# Reading a nanobody interface on a putative pre-16S rRNA nuclease

The surface this nanobody covers combines an exposed helix face, part of a second helix, and nearby loops and strands, mixing nonpolar and charged side chains. It belongs to a putative pre-16S rRNA nuclease from Candidatus Azambacteria.

Target sequence: MKYLGIDYGEKRIGIAVSDDNGMIAFPHATIENISSTLAEIKKICDAEKPVQIVIGMPMLIGEVSPFMRTIRMFGDALARFVQIPVVYENEIFTTKMATRDGAKKNTLDQSSAALILQSWIDRNRKKE

Starting nanobody: EVQLVESGGGLVQAGGSLRLSCVASGITSNILNMAWYRQPPGNERDWVATILYDVTDYADSVKGRFTVSRDNAKNTLYLQMNSLEPEDTATYYCWDKGHDIWGQGTLVTVSS

Here is the predicted structure of the unmutated complex.
Amino acid sequence: MKYLGIDYGEKRIGIAVSDDNGMIAFPHATIENISSTLAEIKKICDAEKPVQIVIGMPMLIGEVSPFMRTIRMFGDALARFVQIPVVYENEIFTTKMATRDGAKKNTLDQSSAALILQSWIDRNRKKE
Amino acid sequence: EVQLVESGGGLVQAGGSLRLSCVASGITSNILNMAWYRQPPGNERDWVATILYDVTDYADSVKGRFTVSRDNAKNTLYLQMNSLEPEDTATYYCWDKGHDIWGQGTLVTVSS
Repeated sequence: MKYLGIDYGEKRIGIAVSDDNGMIAFPHATIENISSTLAEIKKICDAEKPVQIVIGMPMLIGEVSPFMRTIRMFGDALARFVQIPVVYENEIFTTKMATRDGAKKNTLDQSSAALILQSWIDRNRKKE
Repeated sequence: EVQLVESGGGLVQAGGSLRLSCVASGITSNILNMAWYRQPPGNERDWVATILYDVTDYADSVKGRFTVSRDNAKNTLYLQMNSLEPEDTATYYCWDKGHDIWGQGTLVTVSS
């Protein structure tokens, strides 16, 4: 079973896909955030056939930022559009620290998606 | 350069309606992720509504009374405000989050 990871950005969206066994996340693509974005993600879903989508969420205690609201709206729209369940993965420390260290922008988007997805895989693999 | 110009504000009595417009100019690209905010006199700017693609969300205080919509052919964002209350008195701003720009605002005054 495969999983899809997403790092949402206002201008670009990073995409990661797991291996067939759902054990290891790989960077897959960075796409522009434009009117056709949901259709482009659907093409990836049709090809890779993930059973779960994982979207990174920068969580803050007690407050909902405009960005967090946008990510929730995006996730809801995407889940309806592709008919695949969406869950959110907290990215407070790992993704933001990597971004602060000056990594290349394009590499950051899909690499950040892979980090988000791998974090979720590792936490859910422990579950039984 | 992208510019946002709000219009449609004014003085209205409680229970009345207004329709605000936010016209984007300078670029013919999409206005995908847009929001309305308002700043009551002497207070901080508060979120009112957001539209992303065709999905909308509203602050609890305006749900059922306000409707955001978009006309992509005109690069225009609308806010239909119904059943206005004195507490809706504020300067209303539109925000194009995709281009990270704000309009200059339009004043709405709701009298008792």

All structures and outcomes here are model predictions, untested by experiment. Numbering is sequential along each chain, and CDR1 to CDR3 are the binder's recognition loops. Each design mutates the best design so far and is compared with it.

## Design 1: T50W, V55N, D57M

All three original CDR2 residues touch target Met73, and Val55 also meets target Ala77. What happens when they change together?

Prediction: The design falls far behind, with no reliable pose. Tryptophan may crowd the helix, or asparagine may suit it poorly.

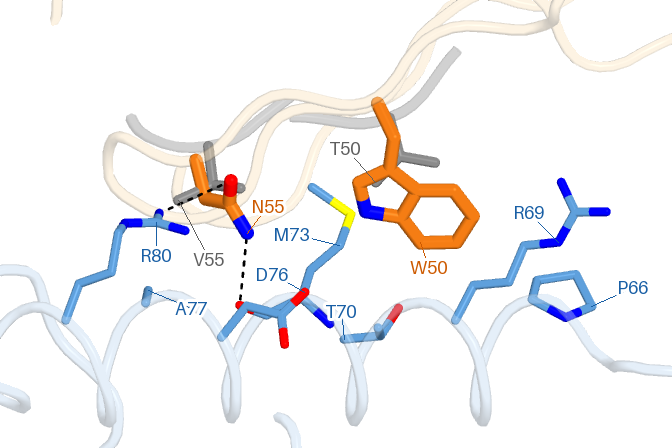
V55N and T50W near target Met73 and Ala77, with old side chains gray, new ones orange and target residues blue. The close-ups each come from a single predicted structure, whose polar contacts are dashed; the description keeps to bonds found in a majority of the models.

## Design 2: L32V, Y53F, G98N

In CDR1, Leu32 rests on target Ile34 and Ser35. In CDR2, Tyr53 hydrogen-bonds to target Asn33 and contacts Leu38 and Phe74, while CDR3's Gly98 grazes target Glu10 and Lys11. How does this combination fare?

Prediction: It underperforms in silico. Phe53 trades the hydrogen bond for contact with target Thr37, and binder Trp95 leaves target Pro66. These losses may outweigh new contacts elsewhere.

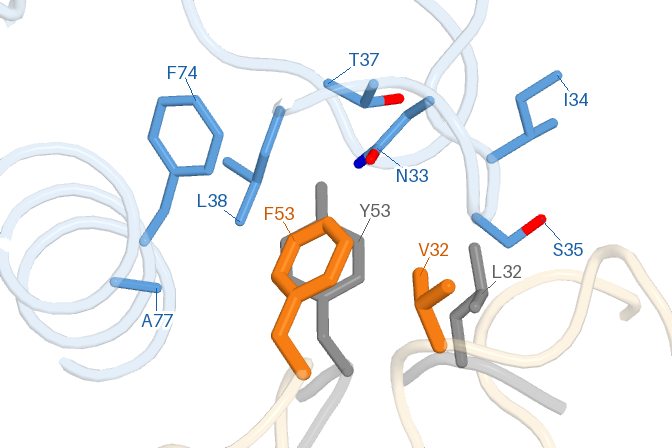
Y53F and L32V near target Ile34, Leu38 and Phe74.

## Design 3: Y53A, D57E, G98A

Binder Tyr53 lies against target Leu38 and Phe74, Asp57 against Met73, and Gly98 near Glu10. What follows if the ring goes and the others grow?

Prediction: The modelled interface deteriorates sharply, leaving no dependable pose. Lost aromatic packing is a plausible cause.

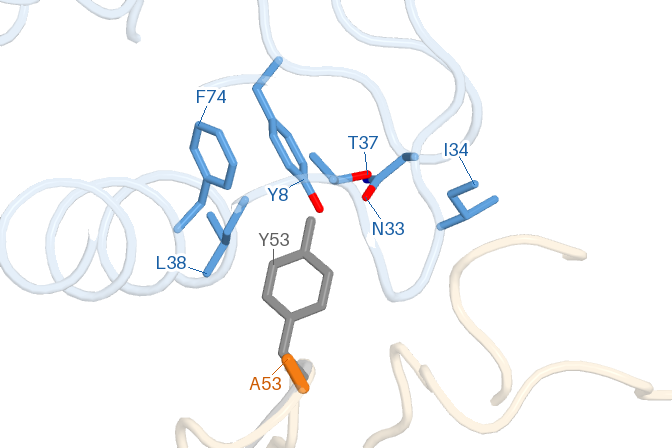
Y53A near target Leu38 and Phe74, overlaid on the earlier pose.

## Design 4: N33Y, V55M, W95L

Binder Asn33 hydrogen-bonds to target Glu10, Val55 touches target Met73 and Ala77, and Trp95 covers target Pro66. How does redistributing bulk work out?

Prediction: The design comes out far behind and cannot be placed confidently. Crowding at 33 or 55, or reduced cover of the proline, could be responsible.

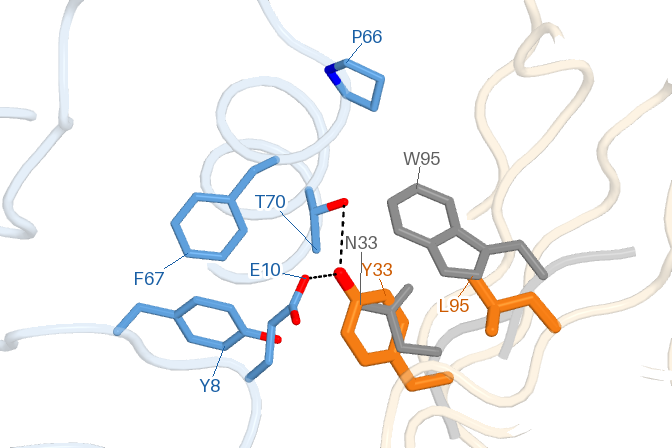
N33Y and W95L near target Glu10 and Pro66.

## Design 5: S29G, Y53F, K97E

Binder Ser29 has no stable contact, Tyr53 hydrogen-bonds to target Asn33, and Lys97 to target Thr70 and the Pro66 backbone. What comes of removing two hydroxyls and reversing a charge?

Prediction: The modelled interface improves greatly, and all three mutations carry forward. Phe53 contacts target Thr37 and Leu38. Glu97 keeps the Thr70 bond but sits near negatively charged target Glu10. The contacts leave the gain unexplained, and Y53F also appeared in unsuccessful design 2.

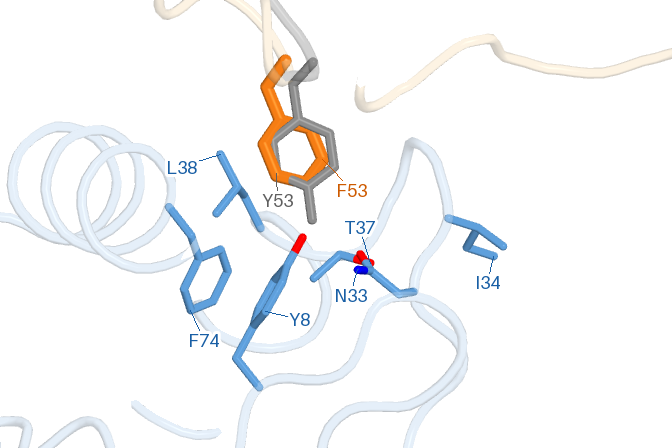
Y53F near target Asn33, Thr37 and Leu38.

## Design 6: L32V, L52V, G98N

Binder Leu32 touches target Asn33, Ile34 and Ser35, Leu52 meets target Met73 and Phe74, and Gly98 skims target Glu10. What do two shorter side chains and an added amide do?

Prediction: The design comes out ahead and becomes the best so far. Val32 retains target Ile34, Val52 adds Thr70, and Asn98 hydrogen-bonds to the Glu10 backbone. Binder Asn33 now bonds to target Tyr8. The valines may allow closer seating, though no mutation is isolated.

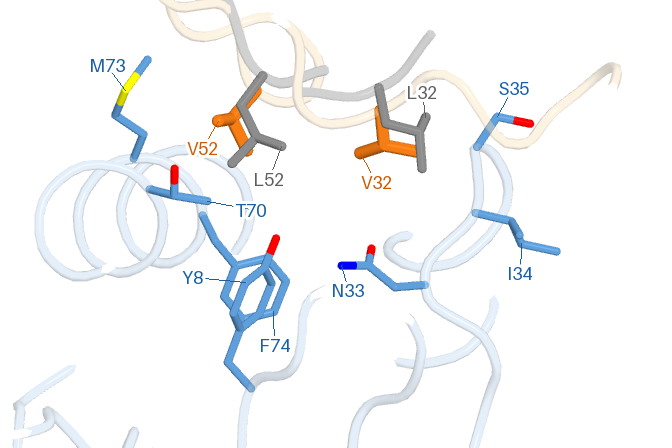
L52V and L32V near target Ile34, Thr70, Met73 and Phe74.

## Design 7: D100K

CDR3's Asp100 has no lasting target contact. Does a positive charge help here?

Prediction: The design underperforms, although Lys100 forms a salt bridge with target Glu10. The contacts do not explain why, but exposed ion pairs often contribute little.

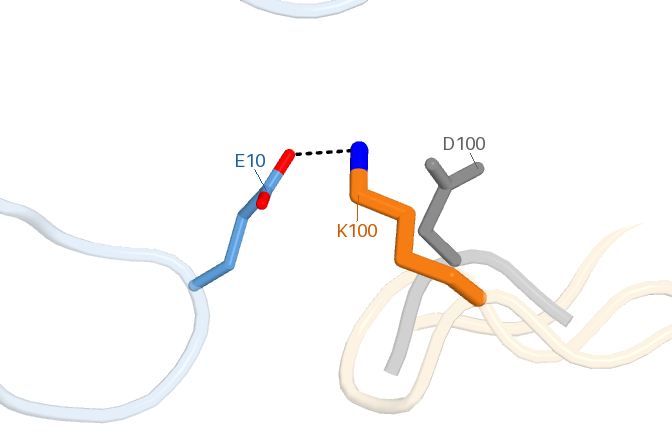
D100K near target Glu10.

## Design 8: N30G

CDR1's Asn30 leans on target Ile34. Does its side chain matter?

Prediction: The design is about level and is not adopted. Gly30 loses the contact, suggesting it was dispensable.

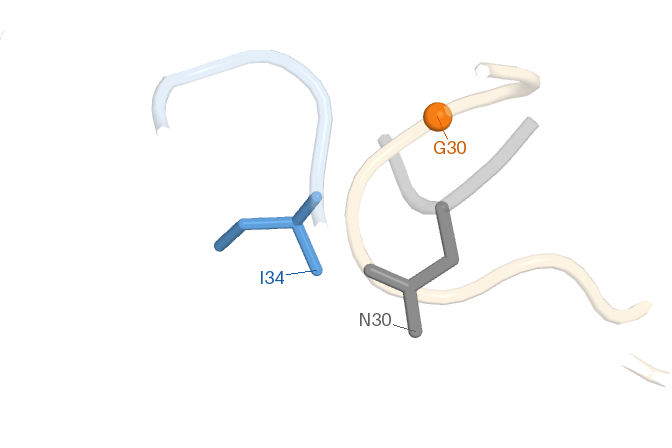
N30G near target Ile34.

## Design 9: D54L, V55F, T56L

In CDR2, Asp54 forms a salt bridge with target Arg80, Val55 contacts target Met73, Asp76 and Ala77, and Thr56 brushes Met73. How does a more hydrophobic stretch perform?

Prediction: It falls far behind, without a credible pose. Leucine cannot pair with arginine's charge, and phenylalanine may be too large.

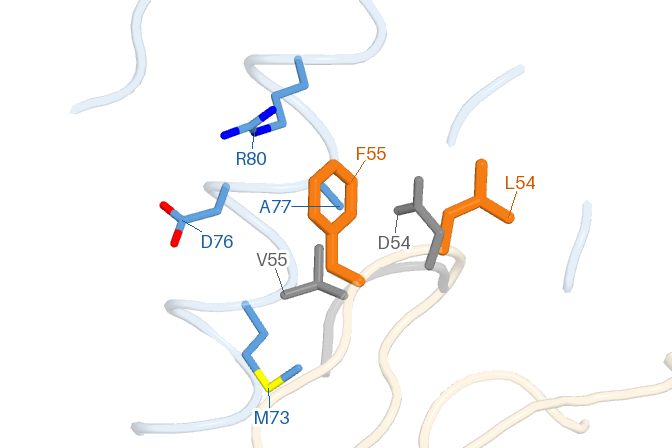
V55F and D54L near target Ala77 and Arg80.

## Design 10: D54E, V55P, T56Y

Binder Asp54 pairs with target Arg80, while Val55 and Thr56 border target Met73. What if the stretch changes shape but keeps its charge?

Prediction: It underperforms badly, again with no trustworthy pose. Proline may distort the loop, or the larger neighbours may not fit.

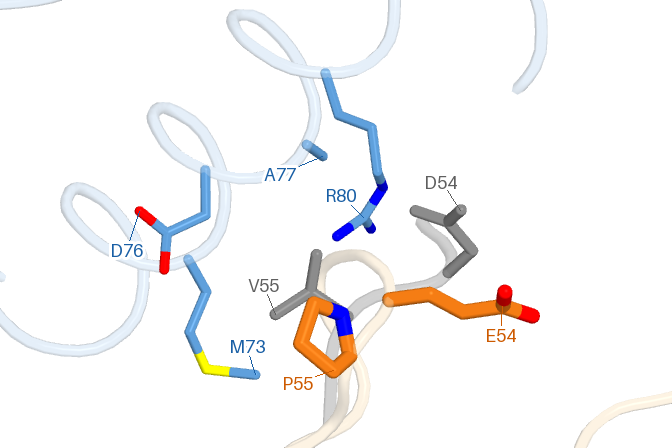
V55P and D54E near target Met73 and Arg80, overlaid on the earlier pose.

## Design 11: V52L, F53Y, E97K

Binder Val52 and Phe53 share target Phe74, and Glu97 hydrogen-bonds to target Thr70. What does restoring the starting residues do?

Prediction: The modelled interface deteriorates greatly. Tyr53 regains its bond to target Asn33 and Lys97 pairs with target Glu10, but Leu52 loses target Thr70 and the Arg80 salt bridge disappears. CDR2's seating may matter more than the added polar contacts.

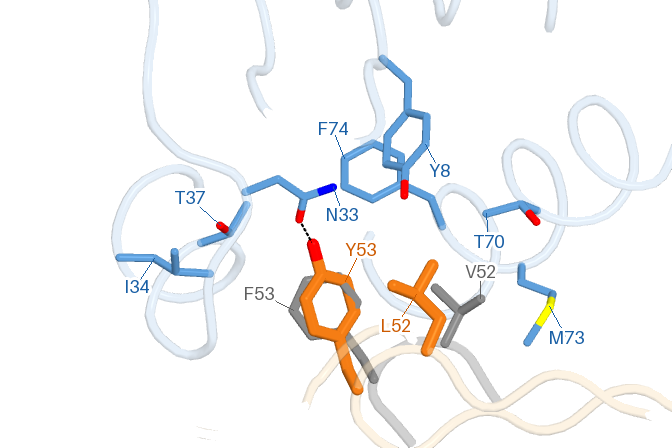
F53Y and V52L near target Asn33, Thr70 and Phe74.

## Design 12: V32G, N33P, V55L

Binder Val32 touches target Ile34, Asn33 bonds to target Tyr8, and Val55 spans target Met73, Asp76 and Ala77. How does reshaping both loops turn out?

Prediction: The design comes out behind. Gly32 loses its contact, Pro33 only grazes target Thr70, and Leu55 loses target Asp76. Binder Val52 and Phe53 also shed contacts, suggesting looser packing.

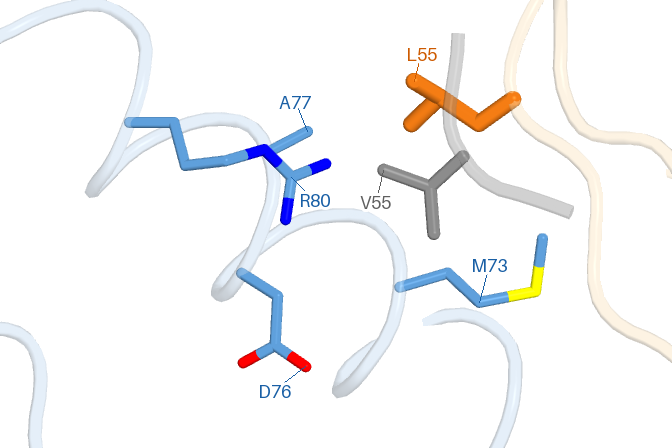
V55L near target Met73, Asp76 and Ala77.

## Design 13: T50L, V52E, N98K

Binder Thr50 and Val52 share target Met73, and Asn98 bonds to the backbone of target Glu10. What do a leucine and two charges bring?

Prediction: The design trails by a wide margin, with no convincing pose. Burying glutamate against target Met73 and Phe74 is a likely penalty.

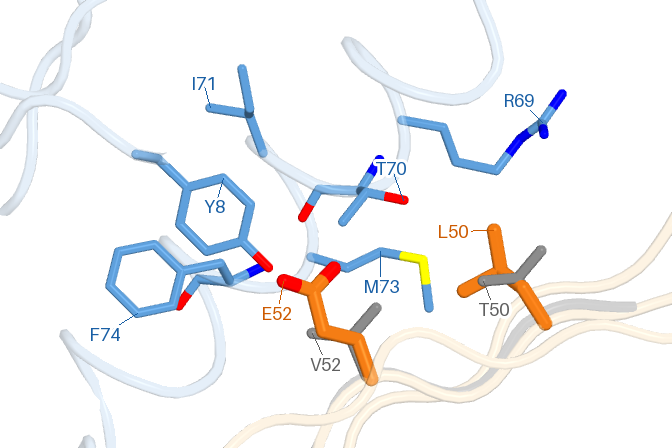
V52E and T50L near target Met73 and Phe74, overlaid on the earlier pose.

## Design 14: N33K

Binder Asn33 hydrogen-bonds to target Tyr8 and touches Thr70. How does lysine compare?

Prediction: It underperforms in silico. Lys33 bonds to target Asn33 instead, while binder Val32 loses target Ile34 and Phe53 loses target Thr37. The long side chain may displace its neighbours.

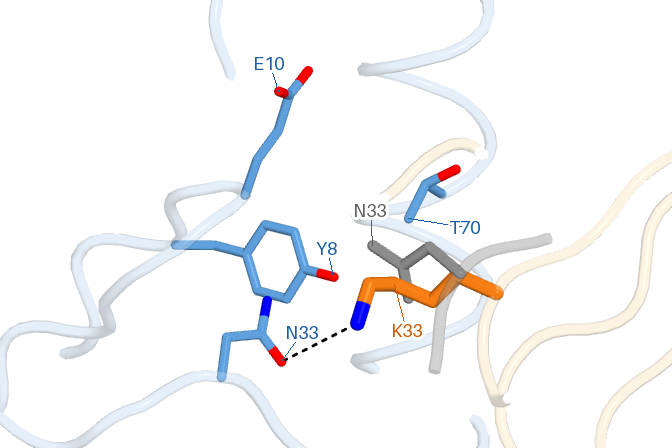
N33K near target Tyr8, Asn33 and Thr70.

## Design 15: N33A

The same asparagine contacts target Tyr8 and Thr70. How does alanine compare?

Prediction: It outperforms, giving a new best design so far. Ala33 gives up the hydrogen bond and scarcely reaches target Thr70. A small side chain may fit more easily and spare the cost of stripping water from an amide.

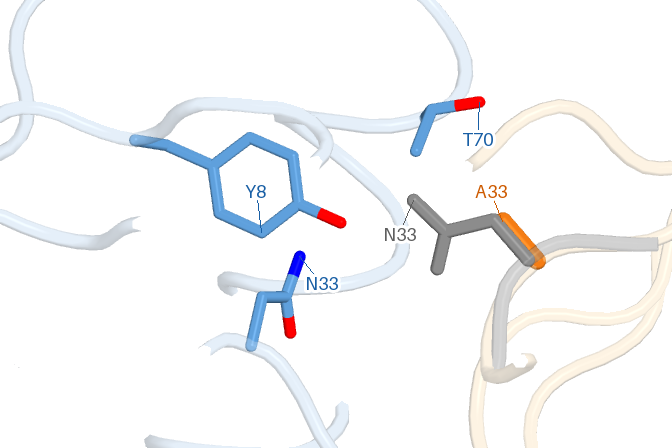
N33A near target Tyr8 and Thr70.

## Design 16: G29L, F53T, D54A

Binder Gly29 skims target Ile34 and Ser35, Phe53 contacts target Thr37, Leu38, Phe74 and Ala77, and Asp54 pairs with target Arg80. What if the first grows and the others shrink?

Prediction: The design comes out far behind, its pose unresolved. Losing both ring and salt bridge probably removes too much support.

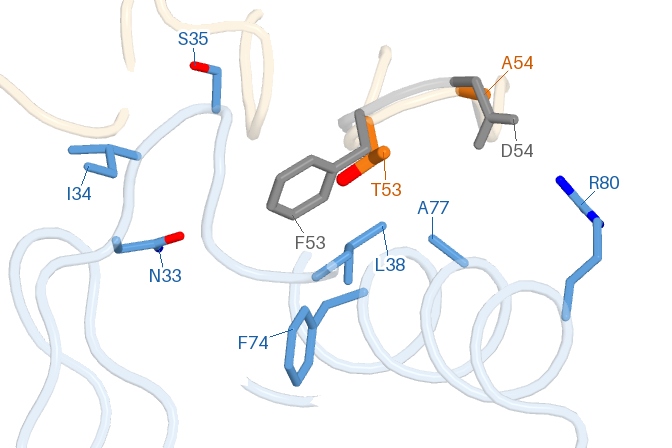
F53T and D54A near target Phe74 and Arg80, overlaid on the earlier pose.

## Design 17: N30G, A33N, F53Y

Binder Asn30 touches target Ile34, Ala33 grazes target Thr70, and Phe53 nestles against target Leu38 and Phe74. What is the effect of trimming one and making two more polar?

Prediction: The modelled interface deteriorates. Gly30 loses its contact, while binder Asn33 bonds to target Tyr8 and Tyr53 to target Asn33. Undoing the beneficial N33A probably contributes.

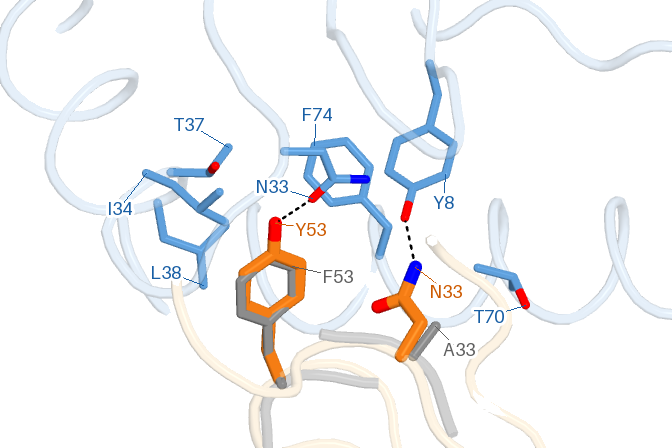
F53Y and A33N near target Tyr8, Asn33 and Phe74.

## Design 18: T50D

Binder Thr50 rests against target Met73, near Arg69. Does an acid suit this spot?

Prediction: The design underperforms severely and finds no reliable pose. A charge pressed against methionine is probably costly.

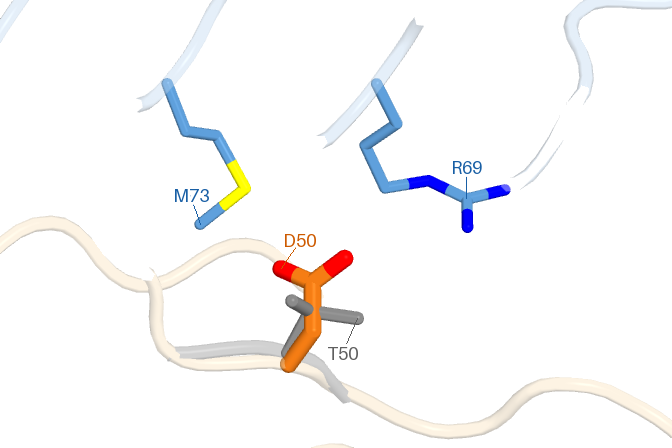
T50D near target Arg69 and Met73, overlaid on the earlier pose.

## Design 19: T56M

Binder Thr56 only brushes target Met73. Does a longer, nonpolar side chain make a difference?

Prediction: The design is essentially tied and is not kept. Met56 remains peripheral, and binder Phe53 loses contact with target Ala77.

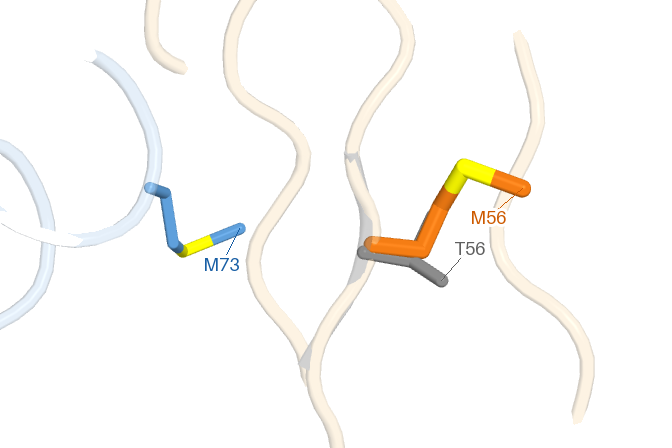
T56M near target Met73.

## What this target wants

Design 15 is the overall best, far ahead of the start and with a confidently predicted interface. It carries S29G, L32V, N33A, L52V, Y53F, K97E and G98N.

Final sequence: EVQLVESGGGLVQAGGSLRLSCVASGITGNIVAMAWYRQPPGNERDWVATIVFDVTDYADSVKGRFTVSRDNAKNTLYLQMNSLEPEDTATYYCWDENHDIWGQGTLVTVSS

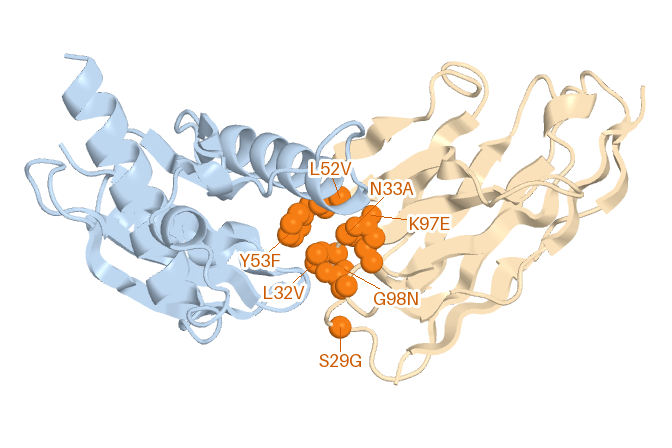
The final complex, with the target pale blue, the binder pale orange and mutated side chains as orange spheres.

The predictions favor compact, uncharged CDR2 residues around target Met73: Thr50, Val52 and Val55. Beside them, binder Phe53 covers target Leu38 and Phe74, and Asp54 pairs with target Arg80. Framework Trp47 and CDR3's Trp95 rest on target Arg69 and Pro66. Binder Glu97 and Asn98 supply hydrogen bonds to target Thr70 and the Glu10 backbone. In CDR1, the models favor Val32 against target Ile34 and a small alanine at 33, while positions 30 and 56 each tolerate the one change tested alone.

The clearest things to avoid are aspartate at 50 and lysine at 33 or 100. Charge at 52, loss of the ring at 53 and replacement of Val55 also look unfavorable, though they were tested only in combinations. An extra hydrogen bond or salt bridge does not by itself improve the predicted interface.